Interviewer: How does an antibody grip helices crowded with lysines and arginines, with acidic and hydrophobic side chains mixed in? That is the problem posed by this site on the bacterial CRISPR-associated endoribonuclease Cas2.

The target sequence: MFVIVTYDINEKRVDKVRRILRRYLSWVQNSVFEGEITIGKLEKCKKELQFVIVPEEDSIYFYIIENKNNYIKNVLGIEKDLDSYVY

The starting antibody Fv: VH: QVQLQQSGAELVKPGASVKLSCTPSGFTITRAFMQWVKQRPEQGLEWIGRINPRFDETKYDPKFQGKATITADTSSNTAYLQLSSLTSEDTAVYYCASELLDPDDDDESVYWGQGTTVTVSS VL: DIEMTQSPSSLGVSVGEKVTMSCKSSQNLHSEFFINLPLAWYQQKPGQSPKLLIYWASFRASGVPDRFTGTGSGTDFTLTISSVKAEDLAVYYCQQDYNNLLTFGAGTKLELK

Folding the sequences together gives this model.
Amino acid sequence: MFVIVTYDINEKRVDKVRRILRRYLSWVQNSVFEGEITIGKLEKCKKELQFVIVPEEDSIYFYIIENKNNYIKNVLGIEKDLDSYVY
Amino acid sequence: QVQLQQSGAELVKPGASVKLSCTPSGFTITRAFMQWVKQRPEQGLEWIGRINPRFDETKYDPKFQGKATITADTSSNTAYLQLSSLTSEDTAVYYCASELLDPDDDDESVYWGQGTTVTVSS
Amino acid sequence: DIEMTQSPSSLGVSVGEKVTMSCKSSQNLHSEFFINLPLAWYQQKPGQSPKLLIYWASFRASGVPDRFTGTGSGTDFTLTISSVKAEDLAVYYCQQDYNNLLTFGAGTKLELK
Repeated sequence: MFVIVTYDINEKRVDKVRRILRRYLSWVQNSVFEGEITIGKLEKCKKELQFVIVPEEDSIYFYIIENKNNYIKNVLGIEKDLDSYVY
Repeated sequence: QVQLQQSGAELVKPGASVKLSCTPSGFTITRAFMQWVKQRPEQGLEWIGRINPRFDETKYDPKFQGKATITADTSSNTAYLQLSSLTSEDTAVYYCASELLDPDDDDESVYWGQGTTVTVSS
Repeated sequence: DIEMTQSPSSLGVSVGEKVTMSCKSSQNLHSEFFINLPLAWYQQKPGQSPKLLIYWASFRASGVPDRFTGTGSGTDFTLTISSVKAEDLAVYYCQQDYNNLLTFGAGTKLELK
């Protein structure tokens, strides 16, 4: 499946959330990650995130696309080279 | 070979404290949730809590709040369970268990230590 | 807390028999957020540490024989052993991990007749 993850996380925890997401997905923009992932790996990622976040203050949106062929991404401006962005 | 080596048996007096250790080999604890489980003689399993050593964050079963403290030392690759104000009800085998957080693995991997016997007697 | 109720507490069987055991949760384990059910089965043989058999209600852990099958959803879960072997003598525990607050059932002890 293909997943797009967007988040709005308290500054105390945002670095932790980003460090979790980058192990599973590719960083695209500020507060946006995406990539191909299996259900099993996605569930592990969600479990790590659930352990860190505070539900009353934080939000994470998962947009799940079962077939990437039904997904069109158009970019205006700079598209980041994900291979050159190392954390 | 993944192994979780736990510290040796403890014989302690009521009111004392004890600190148990669990040291994995074959992975670093920053790649796992580390858990502690209690089993009293001839009884079932009771979950105590879980730590994510990478971020030093813990969660406990409410009945162990104030009794148990779970910590980790990433430099020594060791997780700890401290039990305070010991009573005869704390006499049990204490297991550590690891849930591996490998983003390249679709399967759930959970490994257990051999257990540490704590005996509280006067 | 989510209470896990296992039945029966013990079960006498002969080698080759099919056995089933039940695990019931005090609330529905389905989450709108997670796709997989957070229900596991553990085997503990006499004198040994627990061993993971089944995760996400129905997935066999690595190295677990095909004779072990987990089924169920919602609040009702079943572990089935299609043809019991002598090495299957153990206590079997179900475990939930719904909100990072895990609980175990009291266990089902499997004994040979």

Designer: The structures and all effects on binding are judgments of a prediction model, not measurements. Numbering is sequential along each chain. Antibody residues carry a heavy-chain or light-chain label, and all others are the target's.

Interviewer: Start with heavy-chain F33R and light-chain I35V and Y98F. The phenylalanine rests against Lys47 and Phe51, the isoleucine meets Ile39 and Glu43, and the tyrosine grazes Gln50.

Designer: Computed binding goes down. The arginine loses Phe51 and puts a positive charge beside Lys47, a plausible cause, since the other substitutions largely preserve their contacts.

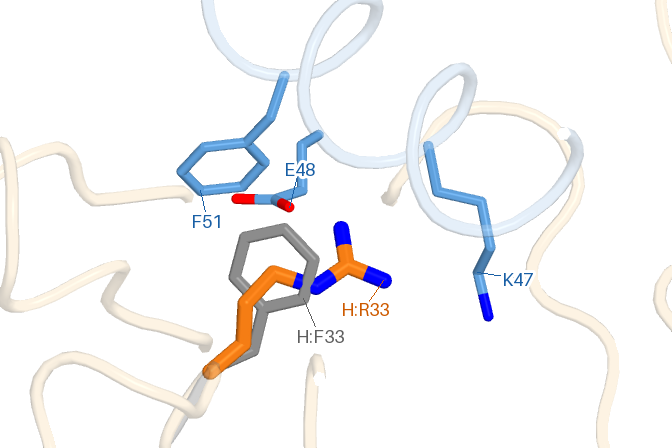
Heavy-chain F33R near Lys47, Glu48 and Phe51, with the old side chain gray, the new one orange and target residues blue. Here and below, any dashes link polar atoms that lie close in one sampled model; the description keeps to bonds found in a majority of the models.

Interviewer: What about heavy-chain K59S with light-chain F34P and N36Y? The lysine touches Phe51, the phenylalanine lies across Glu43, Lys46, Lys47 and Gln50, and the asparagine makes a backbone hydrogen bond with Glu43.

Designer: The step is predicted to destabilize the complex severely. The serine and tyrosine retain those contacts, but the proline only brushes Glu43. Losing the ring's broad coverage probably hurts.

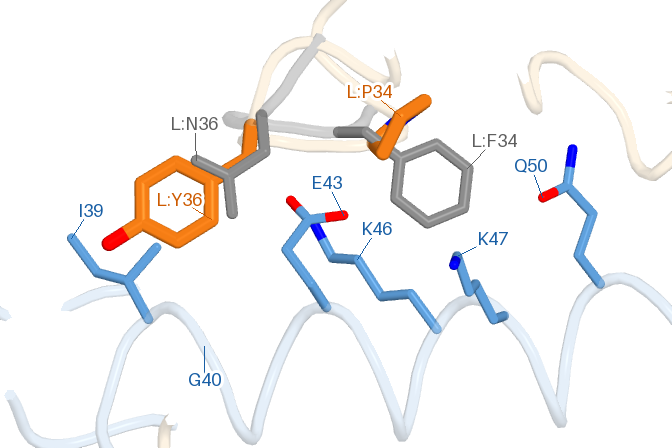
Light-chain N36Y and F34P near Ile39, Glu43, Lys46, Lys47 and Gln50.

Interviewer: Take heavy-chain K59Y and E99W with light-chain F33Q. The lysine contacts Phe51, the glutamate pairs with Lys47, and the phenylalanine sits against Lys46 and Phe62.

Designer: This variant is far less likely to bind, by the model. It has no reliable placement on the target, so contacts cannot explain the result.

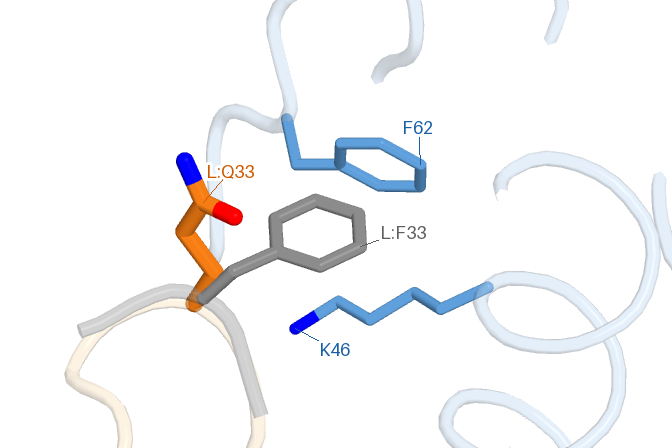
Light-chain F33Q, laid onto the earlier design's pose, near Lys46 and Phe62.

Interviewer: And heavy-chain R50Y and P103I with light-chain F34S? The arginine touches Phe51 near Lys47, the proline nestles against Arg23 and Tyr24, and the phenylalanine spans Glu43 to Gln50.

Designer: That is computed to be unfavorable. The tyrosine removes a like-charge pairing and the serine hydrogen-bonds to Glu43, but the isoleucine leaves Arg23 and Tyr24. Lost packing at two sites may outweigh the gains.

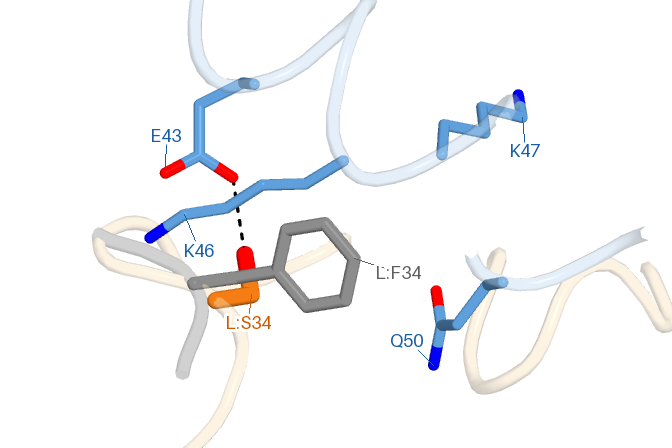
Light-chain F34S near Glu43, Lys46, Lys47 and Gln50.

Interviewer: Next come heavy-chain F33Y, at the ring against Lys47 and Phe51, and D102L, where the aspartate skims Lys44.

Designer: The pair is predicted to diminish binding. The tyrosine adds a hydrogen bond to the Lys47 backbone, and the leucine makes a backbone bond with Lys44. These contacts don't explain the drop, though removing an acid near a lysine might.

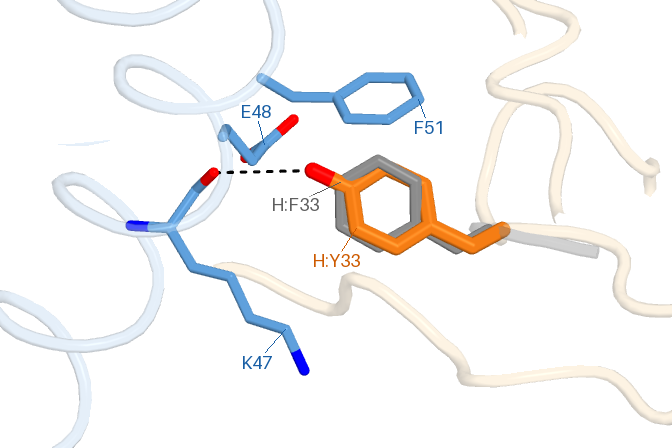
Heavy-chain F33Y near Lys47, Glu48 and Phe51.

Interviewer: Suppose heavy-chain F33Y comes instead with light-chain W56Q, whose tryptophan covers Gly40.

Designer: Computed binding falls sharply. The glutamine finds no lasting partner, and the tyrosine now hardly reaches the target. Glycine leaves room for a broad ring, so the tryptophan may help seat the antibody.

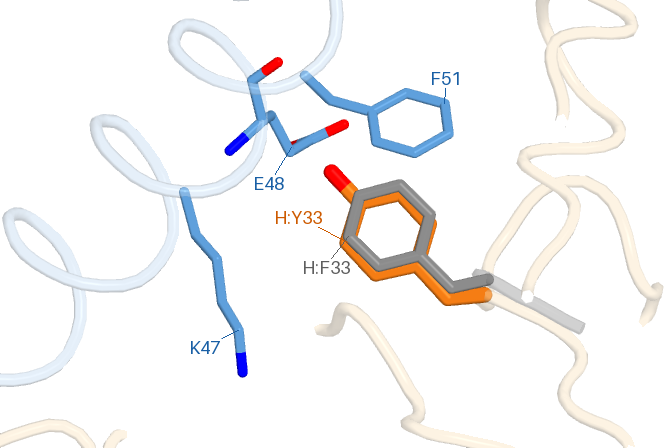
Heavy-chain F33Y beside Lys47, Glu48 and Phe51.

Interviewer: Consider heavy-chain F33L and R50K, both at residues touching Phe51 near Lys47, with light-chain N36S, at the asparagine bonded to Glu43.

Designer: Computed binding is about the same, so the starting design remains the current lead. Leucine and lysine still contact Phe51, and serine keeps the backbone bond to Glu43 while adding another hydrogen bond. The essential chemistry seems preserved.

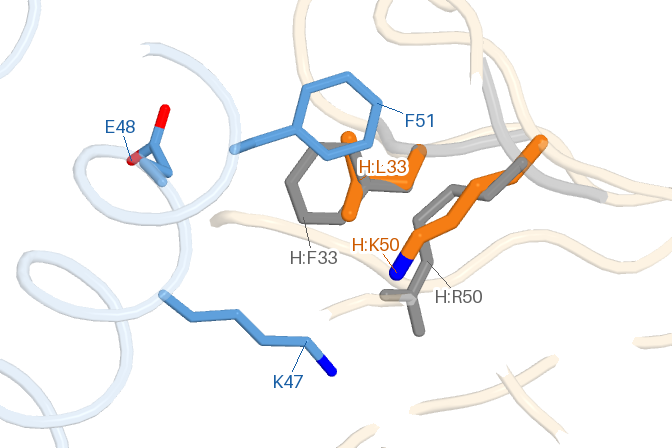
Heavy-chain R50K and F33L near Lys47, Glu48 and Phe51.

Interviewer: How about heavy-chain D106Y and light-chain N36D? The aspartate hydrogen-bonds to Thr38 and touches Lys41, while the asparagine meets Glu43.

Designer: They are predicted to destabilize the complex. The tyrosine gives up both partners, and the new aspartate faces Glu43, acid against acid. Backbone bonds to Lys44 also go, despite new contacts elsewhere. Either substitution could be responsible.

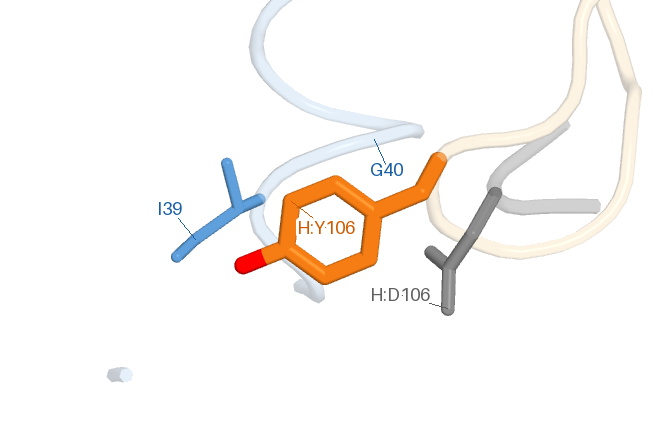
Heavy-chain D106Y near Ile39 and Gly40, with the old binder laid onto the new pose.

Interviewer: Now heavy-chain R54E and L101N with light-chain E32S. The arginine lies against Arg19 and Arg23, the leucine touches Glu48, and the glutamate has no consistent partner.

Designer: This step is predicted to boost binding and becomes the current lead. Heavy-chain Glu54 forms salt bridges with both arginines, while the other positions keep similar contacts. Turning repulsion into attraction is the likeliest reason, though it isn't isolated.

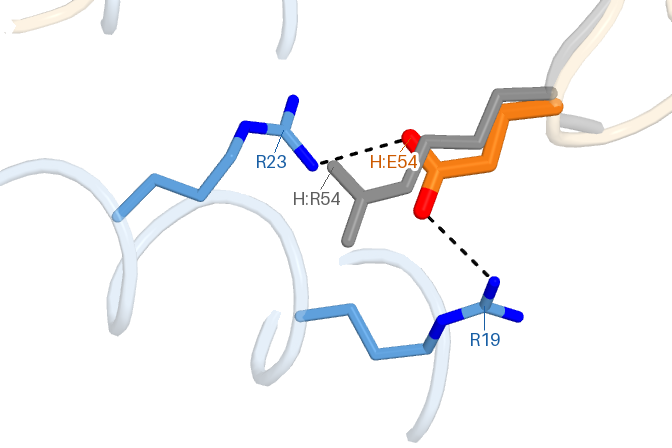
Heavy-chain R54E near Arg19 and Arg23.

Interviewer: What of heavy-chain P103H and D107G with light-chain F33H? The proline contacts Arg23 and Tyr24, the aspartate makes a backbone bond with Lys44, and the phenylalanine meets Lys46 and Phe62.

Designer: The step is computed to be neutral and is not kept. Both histidines lose packing, but backbone bonds to Lys44 and Lys46 survive. A new hydrogen bond from heavy-chain Asn101 to Glu48 may compensate.

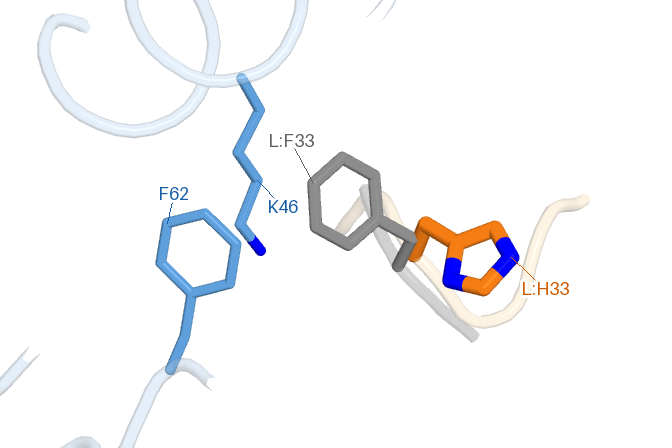
Light-chain F33H near Lys46 and Phe62.

Interviewer: Then light-chain I35Y and N100H. The isoleucine touches Ile39 and Glu43, and the asparagine hydrogen-bonds to Gln50 beside Phe51.

Designer: Computed binding goes up, and both join the current lead. The tyrosine extends to Ile64. The histidine bonds to the Lys47 backbone and lies against Lys47, Gln50 and Phe51. Both rings plausibly help by covering more surface.

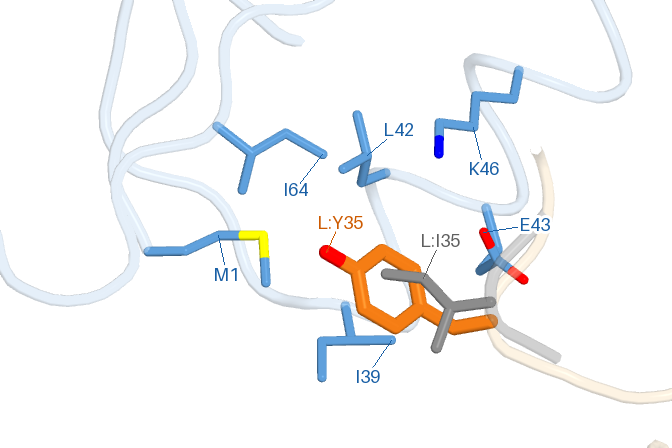
Light-chain I35Y near Met1, Ile39, Glu43 and Ile64.

Interviewer: What happens with heavy-chain E54L and E57L plus light-chain Y35I? The glutamates pair with the two arginines and with Lys16, respectively, and the tyrosine reaches Ile64.

Designer: Predicted binding hardly moves, so the current lead stands. The salt bridges and the Ile64 contact vanish, while heavy-chain Leu57 gains Val52, perhaps offsetting them. Relieving repulsion near the arginines may matter more than pairing with them.

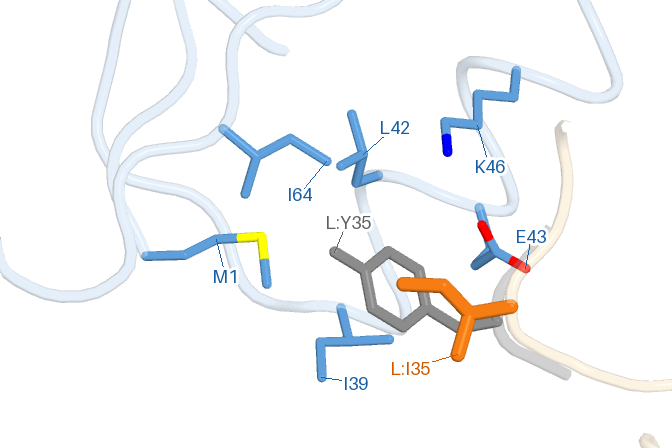
Light-chain Y35I near Met1, Ile39, Glu43 and Ile64.

Interviewer: And heavy-chain E54D, at the glutamate bridging Arg19 and Arg23, with light-chain N36L, at the asparagine bonded to Glu43?

Designer: The variant is about as likely to bind, by the model, and is set aside. The shorter acid reaches both arginines. The leucine adds packing against Ile39 and Glu43 and keeps the backbone bond, which presumably needs no particular side chain.

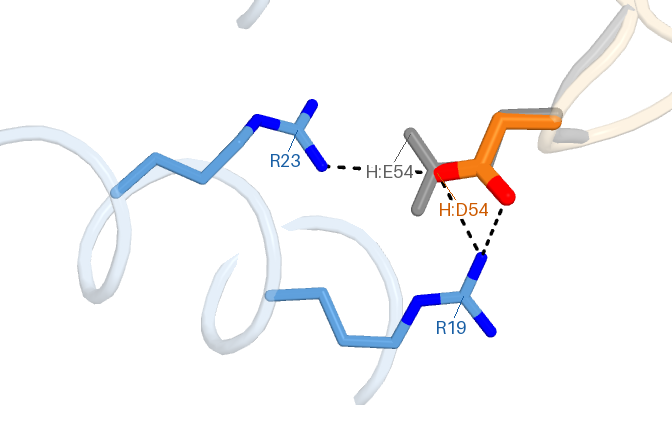
Heavy-chain E54D near Arg19 and Arg23.

Interviewer: Take heavy-chain E57L, D104H and D107G. The glutamate pairs with Lys16 and touches Phe51, while the aspartates respectively graze Lys41 and make a backbone bond with Lys44.

Designer: Together they are predicted to stabilize the complex and carry into the current lead. The leucine trades Lys16 for Val52, the histidine stays peripheral, and the glycine retains its bond. Heavy-chain Asp102 also gains a backbone bond with Lys44. Better hydrophobic packing may contribute, but the leucine and glycine each appeared in neutral steps, so credit is uncertain.

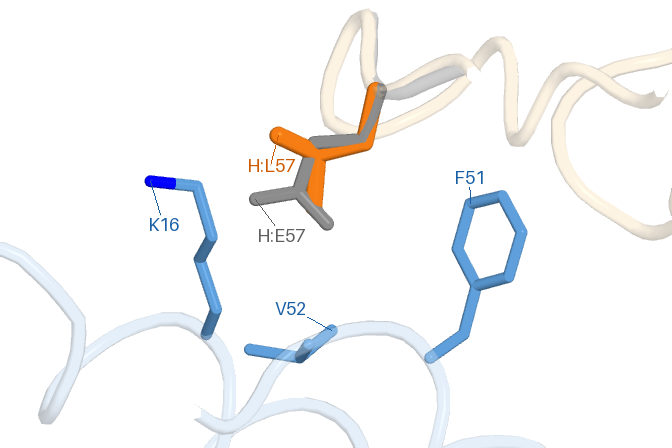
Heavy-chain E57L near Lys16, Phe51 and Val52.

Interviewer: What about heavy-chain F55N with light-chain D97G and N99L? The phenylalanine contacts Lys16, Arg19, Ile20 and Val52, the aspartate pairs with Lys47, and the asparagine hydrogen-bonds to Gln50.

Designer: That is computed to be strongly unfavorable and is dropped. The new asparagine keeps only Lys16, and the salt bridge and hydrogen bond disappear. The losses probably add up.

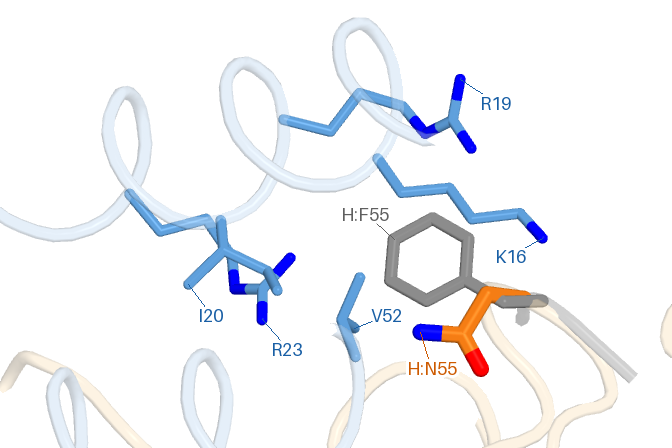
Heavy-chain F55N near Lys16, Arg19, Ile20, Arg23 and Val52.

Interviewer: Which design comes out best?

Designer: The one with heavy-chain R54E, E57L, L101N, D104H and D107G and light-chain E32S, I35Y and N100H. Its modelled interface is confident, and it is predicted to bind far better than the start.

Its sequence: VH: QVQLQQSGAELVKPGASVKLSCTPSGFTITRAFMQWVKQRPEQGLEWIGRINPEFDLTKYDPKFQGKATITADTSSNTAYLQLSSLTSEDTAVYYCASELNDPHDDGESVYWGQGTTVTVSS VL: DIEMTQSPSSLGVSVGEKVTMSCKSSQNLHSSFFYNLPLAWYQQKPGQSPKLLIYWASFRASGVPDRFTGTGSGTDFTLTISSVKAEDLAVYYCQQDYNHLLTFGAGTKLELK

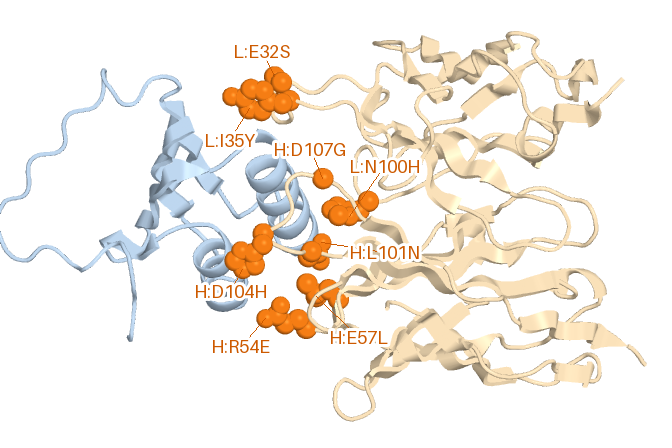
The final complex, with the target pale blue, the binder pale orange and side chains that differ from the start as orange spheres.

Interviewer: So what does this target want?

Designer: With the caveat that substitutions always come in groups, the predictions favor hydrophobic cover around Phe51 and Val52, from heavy-chain Phe33, Phe55 and Leu57, and rings along the neighboring surface, from light-chain Phe34, Trp56, Tyr35 and His100, although isoleucine can be tolerated in place of that tyrosine.

They also favor acids facing basic residues: heavy-chain Glu99 and light-chain Asp97 at Lys47, heavy-chain Asp106 at Lys41, and heavy-chain Glu54 at Arg19 and Arg23, where aspartate or even leucine appears acceptable. Backbone bonds with Glu43 and Lys44 tolerate varied side chains. The predictions argue against adding positive charge beside Lys47, facing the arginines with another arginine, putting an acid against Glu43, or shrinking the rings at heavy-chain 55 and light-chain 34 and 56.